A tyrosine on a loop, flanked by arginines and a valine, is the landmark of this site on a DUF402 domain-containing protein from Actinomycetes. The binder is a 69-residue minibinder with three helices. All structures and binding effects here are computed, and none is measured.

Target: MSPERITVLSRDVPHPGVRAGRVAAFEYDIPEGRYVRPGAGRRQRAFLLLDESAQLCQPVMFKPERAGWWYVDLVDIREQEDTVHVVDHYVDFIVGPPGLPYRILDLHELGEALTSGELTPHQVAHVLAAIQTFADRHLQGKGHHGPQWPDFPPAALGPVRDIAIPRP

Starting binder: MTLAEAQATYDELKVVAPYMSKRIYRVFLRLDRLVREQGRVTVAGVENALADLDEAQREDAPDPNAHPQ

Here is the predicted structure of the unmutated complex.
Amino acid sequence: MSPERITVLSRDVPHPGVRAGRVAAFEYDIPEGRYVRPGAGRRQRAFLLLDESAQLCQPVMFKPERAGWWYVDLVDIREQEDTVHVVDHYVDFIVGPPGLPYRILDLHELGEALTSGELTPHQVAHVLAAIQTFADRHLQGKGHHGPQWPDFPPAALGPVRDIAIPRP
Amino acid sequence: MTLAEAQATYDELKVVAPYMSKRIYRVFLRLDRLVREQGRVTVAGVENALADLDEAQREDAPDPNAHPQ
């Protein structure tokens, strides 16, 4: 599968990216600002599992004690020709290297969004299904010897894992 | 804080918030909605947003863009 150039529109910001089959990657620099840690590496690389409604980032600008951890966003993805639209949902994961845990973040905010009416029951059910599916497929392998993840980082990312992405 | 300072702060947040954690991005989105509803930036709106950002940054969250100390 030959990679194709795409534009990823995330949080209303366009990024150049590549798509190979059902996976994509893009990169961005975090702009300078007083809300951004000075002097840290600011280049982040994000991956999309187009059929799983998930965005995964490594490297990310974590605190030193979480070096090597992955950040996973649950998202809605809509593809239109060579543009991929990514819309954040509630709930994230952070995933440690083998032998360290994963954590689900901000799950209580999904409940608050339902109560406030920001999300419909159908939208909440969709997010809950996505959480369960992602966790079962990639993170929950309690029957294994040792601390290995069942499939994390997801093997499906192989075609885009190391492809160079042009900077804008 | 003056109104000019509040406007400059809002303008900076608008540029950087899309690249930050979901929690910090949502603080900006709430401020941005208030600005659109009022048709202008207010000192109170920005001060409240900054307090929310300070709270989000004090939590031991996996936010890659939180200010370390």

Mutations are always in the binder. Each round is compared with the reference, the best design up to that point.

Round 1. Binder E12 forms a salt bridge with target R34 and lies against target Y35. Binder A17 grazes target R11, and binder Y19 rests on target Y28, I30 and P31. Does E12M+A17V+Y19F outperform the starting design at binding?

Prediction: No, it underperforms, and no reliable pose emerges. Losing the glutamate's charge or the tyrosine's hydroxyl may matter, but the three effects cannot be separated.

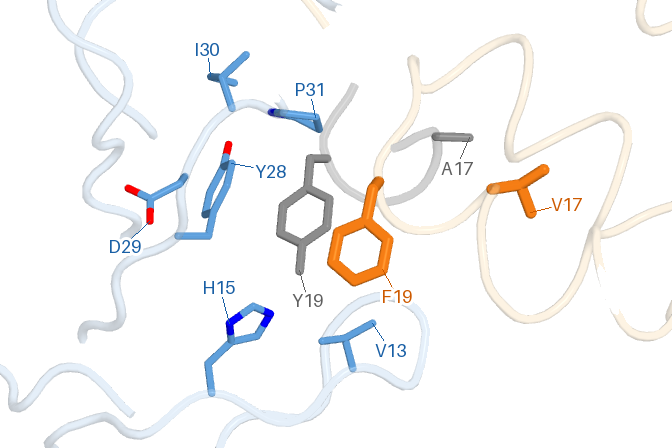
Y19F and A17V near target Y28, I30 and P31, with old side chains in gray, new ones in orange and target residues in blue. Throughout, dashed lines are the polar contacts of just the one model drawn; a bond that most other predictions lack is treated as absent in the text.

Round 2. Binder V16 touches target P31, while binder R26 lies on target Y90 and pairs with target D106 and E109. True or false: V16G+R26N would favor binding.

Prediction: False; it would disfavor binding, and the binder's placement is uncertain. Both side chains shrink, probably giving up contact, and glycine may loosen the first helix.

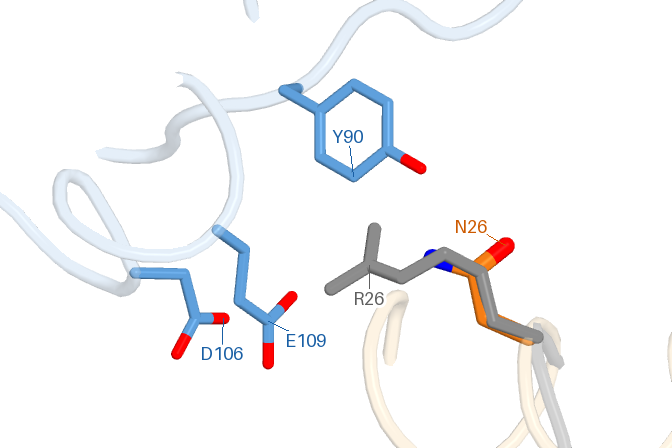
R26N, overlaid on the earlier pose, near target Y90, D106 and E109.

Round 3. Binder R26, in the second helix, has those same partners: target Y90, D106 and E109. Does R26F make this a weaker binder?

Prediction: Not weaker; stronger, in fact. F26 gives up the salt bridges and sits against target D88 and Y90, while binder Q57 gains a hydrogen bond to the backbone of target Y35. An aromatic ring beside Y90 seems worth more than the charge pairs, which may contribute little when exposed to water. R26F enters the reference.

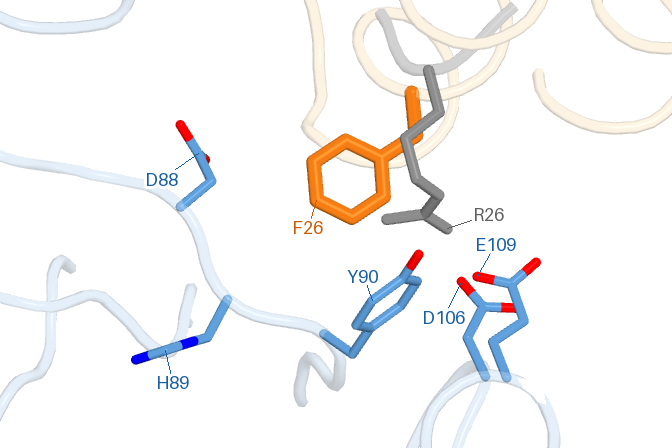
R26F near target D88, Y90, D106 and E109.

Round 4. Neither I24, in the binder's second helix, nor P68, in its tail, makes lasting contact with the target. Does I24K+P68W retain, exceed or fall short of the reference's binding?

Prediction: It far exceeds it, in a shifted pose. K24 lies along target Y35 and hydrogen bonds to its backbone, and W68 meets target R66, W69, I94, R103 and L105. Binder M20 and D54 also engage Y35, and binder Y19 gains a backbone hydrogen bond with target R37. Lysine's long, amine-tipped chain and tryptophan's broad ring both plausibly help. The pair is carried forward.

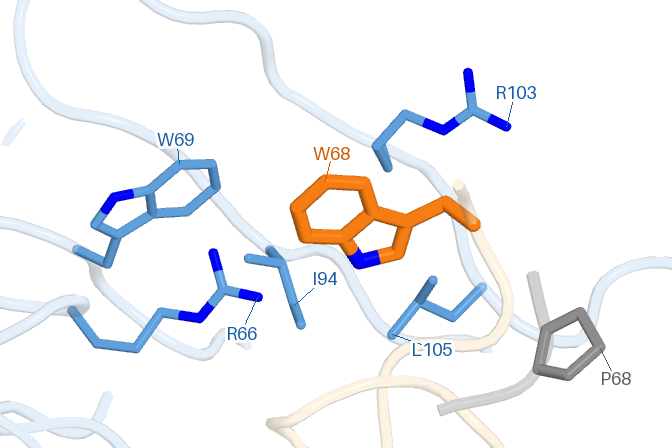
P68W near target R66, W69, I94, R103 and L105, with the old binder overlaid on the new pose.

Round 5. Binder V16, in the first helix, now touches target V36. Does V16L outperform the reference at binding?

Prediction: No, they perform alike. L16 reaches target G33 and R34 as well as V36, but binder Y19 loses its backbone bond with target R37. The gain and loss may cancel. The reference keeps valine.

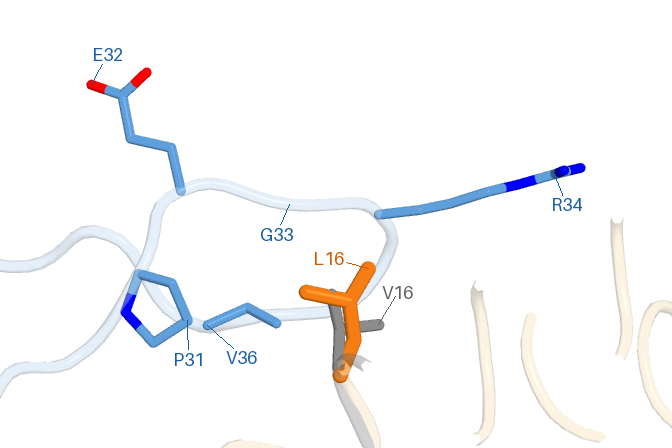
V16L near target G33, R34 and V36.

Round 6. Binder A17 skims target R11, binder K24 holds target Y35, and binder F26 rests on target D88, H89 and Y90. True or false: A17E+K24N+F26L would favor binding.

Prediction: False; it would strongly disfavor binding, with no dependable pose. Asparagine may be too short to replace lysine, and leucine lacks a flat ring, though neither is tested alone.

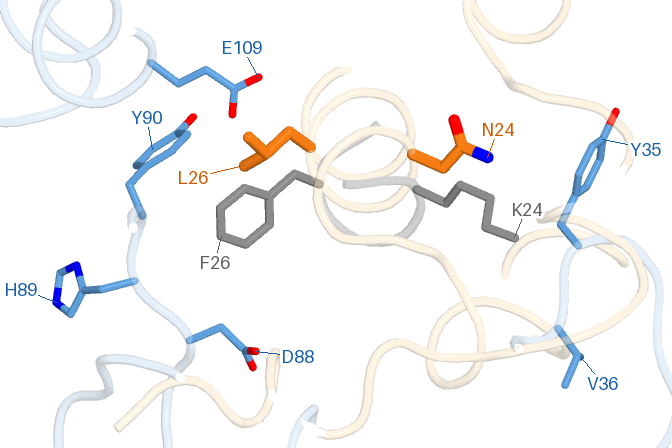
F26L and K24N, overlaid on the earlier pose, near target Y35, D88, H89 and Y90.

Round 7. Binder Y25, in the second helix, leans on target R11. Is the Y25R variant a weaker binder?

Prediction: Not weaker, just about equivalent. R25 still touches target R11 and adds a salt bridge with target D88, while binder K22 loses some contact with target D73 and D92. Repulsion between the two arginines may offset the new bridge. The reference is unchanged.

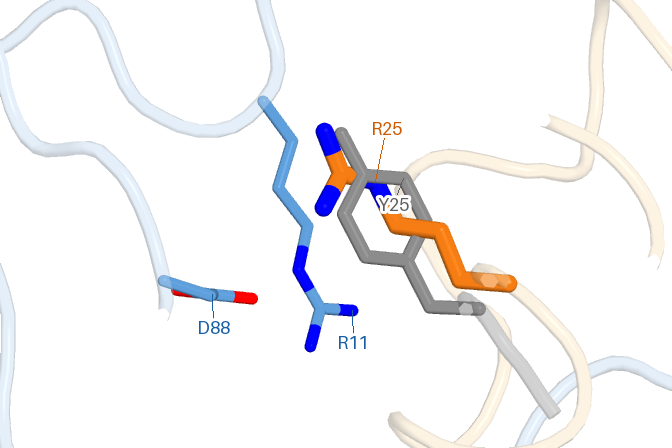
Y25R near target R11 and D88.

Round 8. Binder Y19, in the loop after the first helix, rests on target Y28 and P31 and bonds backbone to backbone with target R37. Does Y19S retain, exceed or fall short of the reference's binding?

Prediction: It falls far short, and no convincing pose is found. Serine could still offer the backbone bond, so the likely loss is the large tyrosine side chain against the target's aromatic and proline rings.

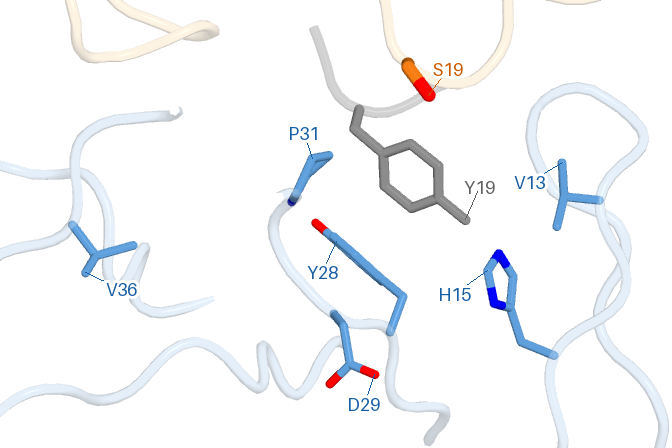
Y19S near target Y28, P31 and V36.

Round 9. Binder L53, in the third helix, sits against target Y35. Does L53Y outperform the reference at binding?

Prediction: No, it underperforms by a wide margin. Y53 touches target Y35 and bonds to its backbone, but the pose moves. Binder K24 loses its own bond to that backbone, M20 leaves Y35, and Y19 loses its bond with target R37. The bulkier ring seems to crowd out better contacts.

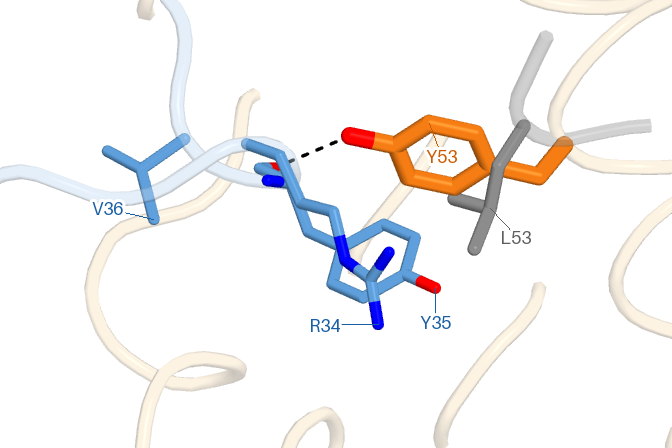
L53Y near target R34, Y35 and V36.

Round 10. Binder Y19 covers target Y28 and P31, binder L50 touches target Y35, and binder P64 touches target M61. True or false: Y19E+L50Y+P64R would favor binding.

Prediction: False; it would strongly disfavor binding, and the pose is unresolved. Given round 8, replacing the ring of Y19 with a charge could be enough, although the other mutations may contribute.

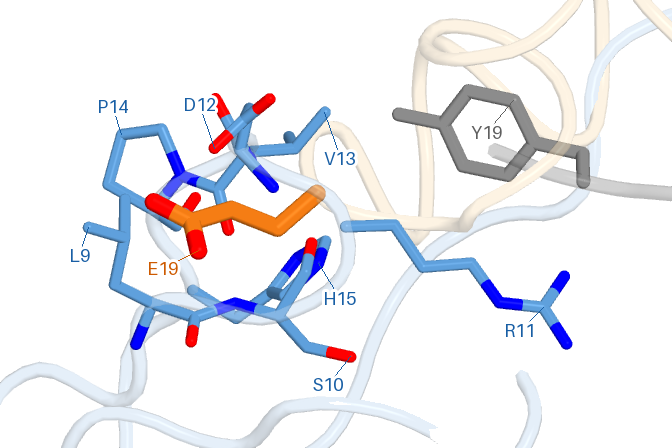
Y19E, overlaid on the earlier pose, near target R11, V13 and H15.

Round 11. Binder A8 has no stable target contact, binder V16 touches target V36, and binder F26 lies on target D88, H89 and Y90. Does A8E+V16L+F26Y weaken binding?

Prediction: It strengthens binding, in fact. E8 has no steady partner, L16 touches target G33 and V36, and Y26 rests on target Y90. The contacts do not explain the gain, and V16L alone made little difference. All three mutations join the reference.

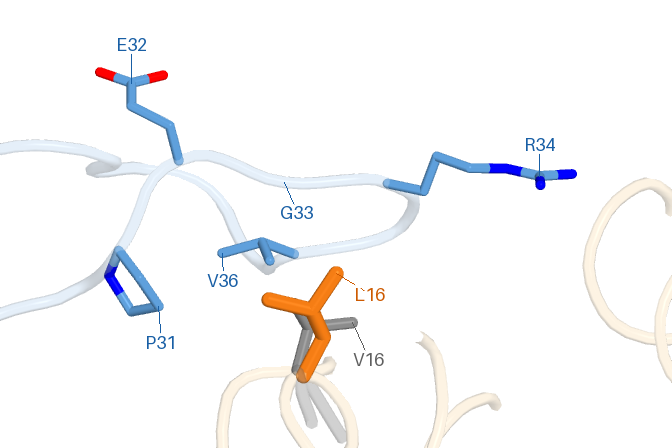
V16L near target G33, R34 and V36.

Round 12. Binder M20 lies against target Y35 and bonds through its backbone to target R11, while binder Y26 touches target Y90. Does M20Q+Y26F retain, exceed or fall short of the reference's binding?

Prediction: It falls far short. Q20 keeps both contacts and adds a hydrogen bond to the backbone of target R34, and F26 touches target D88, H89 and Y90. Binder Y19 loses its bond with target R37. Since F26 served well earlier, suspicion falls on putting a polar amide in methionine's place beside Y35.

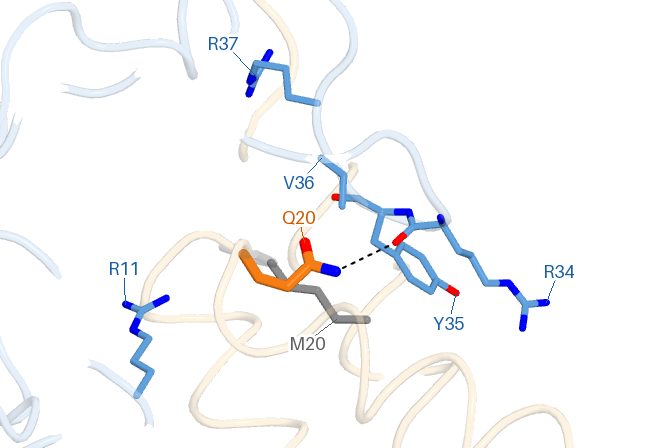
M20Q near target R11, R34, Y35 and R37.

Round 13. Binder E12 pairs with target R34, binder Y19 covers target Y28 and P31, and binder Y25 leans on target R11. Does E12K+Y19S+Y25D outperform the reference at binding?

Prediction: No, it greatly underperforms and has no trustworthy pose. Y19S was already costly alone, and K12 would bring a like charge toward target R34.

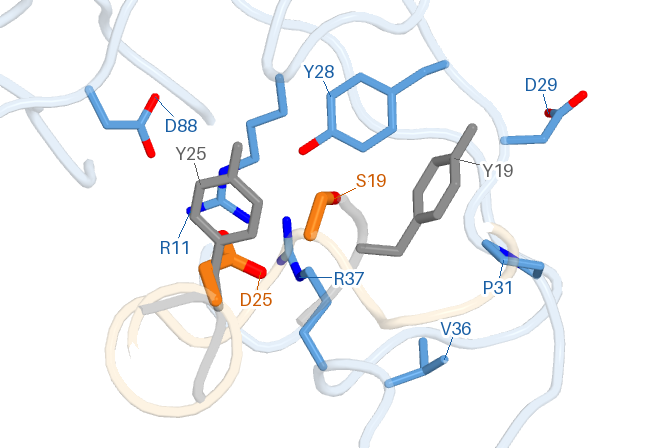
Y19S and Y25D, overlaid on the earlier pose, near target R11, Y28, P31 and D88.

Round 14. Binder K22 forms salt bridges with target D73 and D92 and bonds to the backbone of target H89. Binder K24 and L53 both touch target Y35. True or false: K22N+K24H+L53A would favor binding.

Prediction: False; it would strongly disfavor binding. In a shifted pose, N22 hydrogen bonds to target R11, Y71 and D73. H24 and A53 still touch target Y35, but position 24 loses its bond to that backbone, and binder D54 and Q57 no longer lie against the tyrosine. A neutral amide probably suits the aspartate cluster less well than lysine, and the looser hold on Y35 may add to the cost.

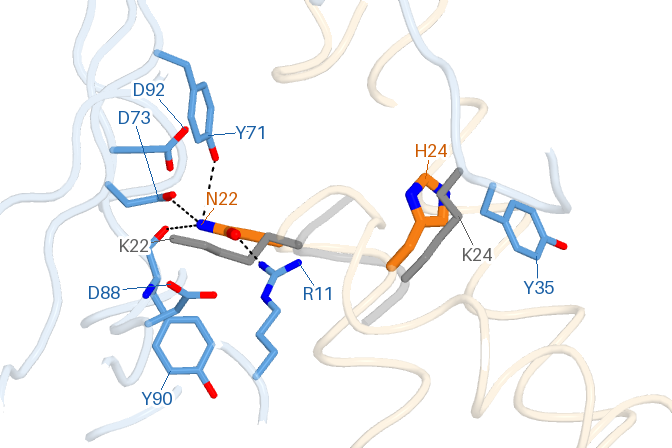
K22N and K24H near target Y35, D73, D88 and D92.

Round 15. Binder L16 touches target G33 and V36, binder Y19 covers target Y28 and P31, and binder S21 brushes target R37 and P38. Does L16W+Y19I+S21W make a weaker binder?

Prediction: Yes, a much weaker one, with no settled pose. Isoleucine is hydrophobic but may be a poor match for tyrosine's shape, and two tryptophans could overcrowd the site.

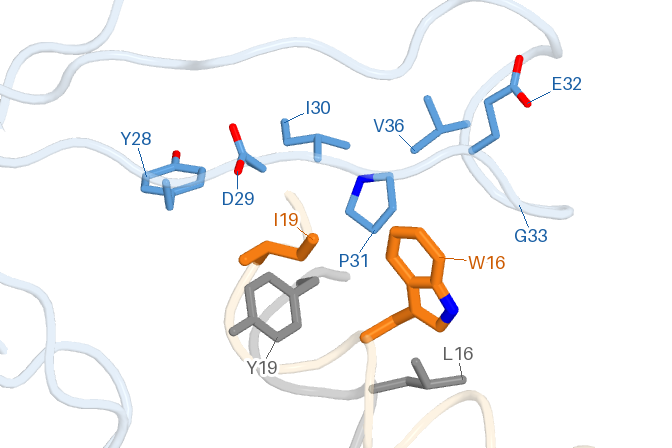
Y19I and L16W near target Y28, P31, G33 and V36.

Round 16. Binder D54 touches and hydrogen bonds to target Y35, while binder W68 by now only grazes target R103. Does D54L+W68F retain, exceed or fall short of the reference's binding?

Prediction: It falls far short. L54 hardly reaches target Y35, and F68 settles on target P59, M61 and F62. Leucine cannot supply the hydrogen bond, a plausible cause, though the rearranged tail may share the blame.

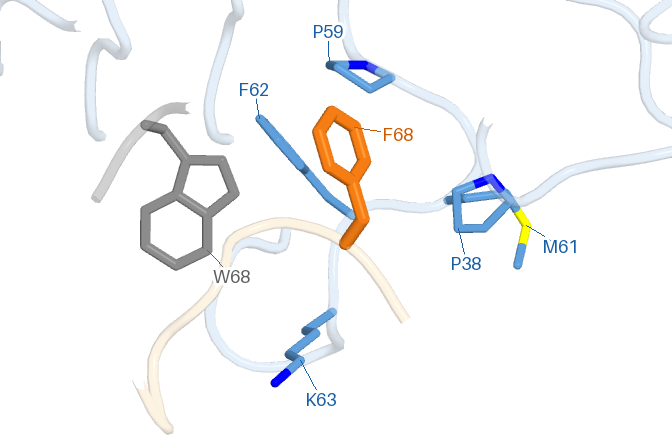
W68F near target P59, M61 and F62, with the old binder overlaid on the new pose.

Round 17. Binder R23 skims target E109, binder D54 bonds to target Y35, and binder N65 brushes target M61. Does R23L+D54E+N65D outperform the reference at binding?

Prediction: No, it underperforms. L23 has no lasting contact, E54 keeps the bond to target Y35, and D65 gains a salt bridge with target R66. These contacts offer no clear reason for the decline.

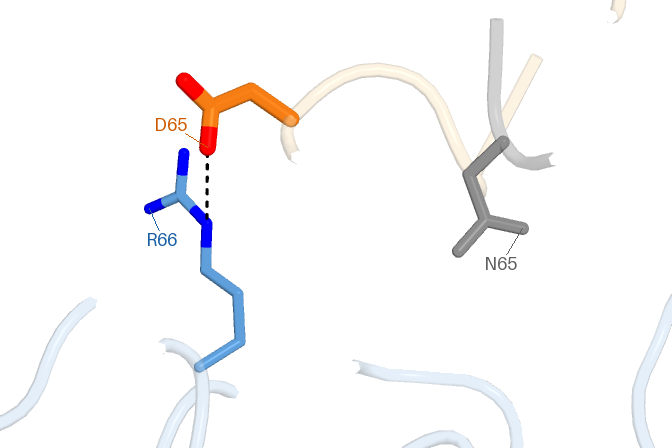
N65D near target R66, with the old binder overlaid on the new pose.

Round 18. Binder L13 and M20 both lie against target Y35, and the backbone of M20 bonds to target R11. True or false: L13V+M20S would favor binding.

Prediction: False; it would strongly disfavor binding, leaving the pose in doubt. Both replacements are shorter, so they probably strip hydrophobic cover from Y35.

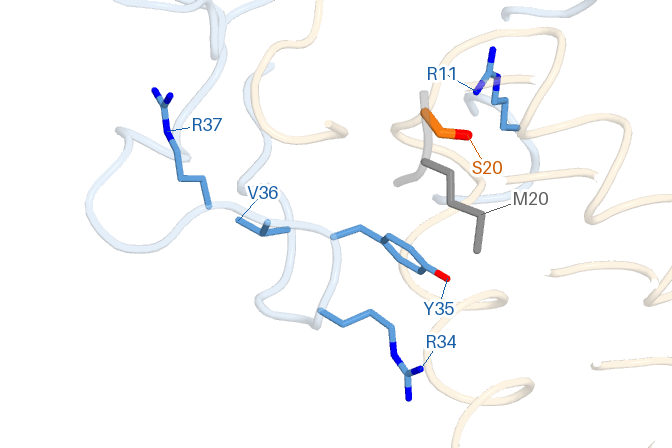
M20S near target R11, R34, Y35 and V36.

The best design is the reference from round 11, carrying A8E+V16L+I24K+R26Y+P68W. It is predicted to bind far better than the start, with a confidently modelled interface.

Final binder: MTLAEAQETYDELKVLAPYMSKRKYYVFLRLDRLVREQGRVTVAGVENALADLDEAQREDAPDPNAHWQ

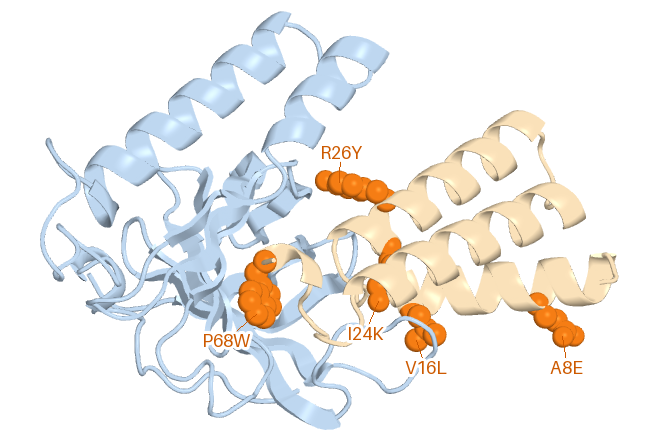
The final complex, with the target in pale blue, the binder in pale orange and the side chains that differ from the start as orange spheres.

The predictions favor a binder that surrounds target Y35, with hydrophobic L13, M20, L50 and L53 joined by Q57 and by hydrogen bonds from K24 and D54. They favor tyrosine at binder position 19 against target Y28 and P31, and an aromatic ring at position 26 against target Y90. The best design also keeps K22 between target D73 and D92, E12 opposite target R34, and the backbone of P18 and M20 bonded to target R11. Position 16 tolerates valine or leucine, and position 25 tyrosine or arginine. W68 arrives with a large predicted gain, but its contacts fade and its own share is uncertain.

The clearest things to avoid are shrinking Y19 to serine and enlarging L53 to tyrosine. Polar replacements for M20 and shorter, neutral ones for K22 or K24 also look unfavorable, though they appear only in combinations. A new hydrogen bond or salt bridge is no guarantee of better predicted binding, especially if it disturbs the fit around target Y35.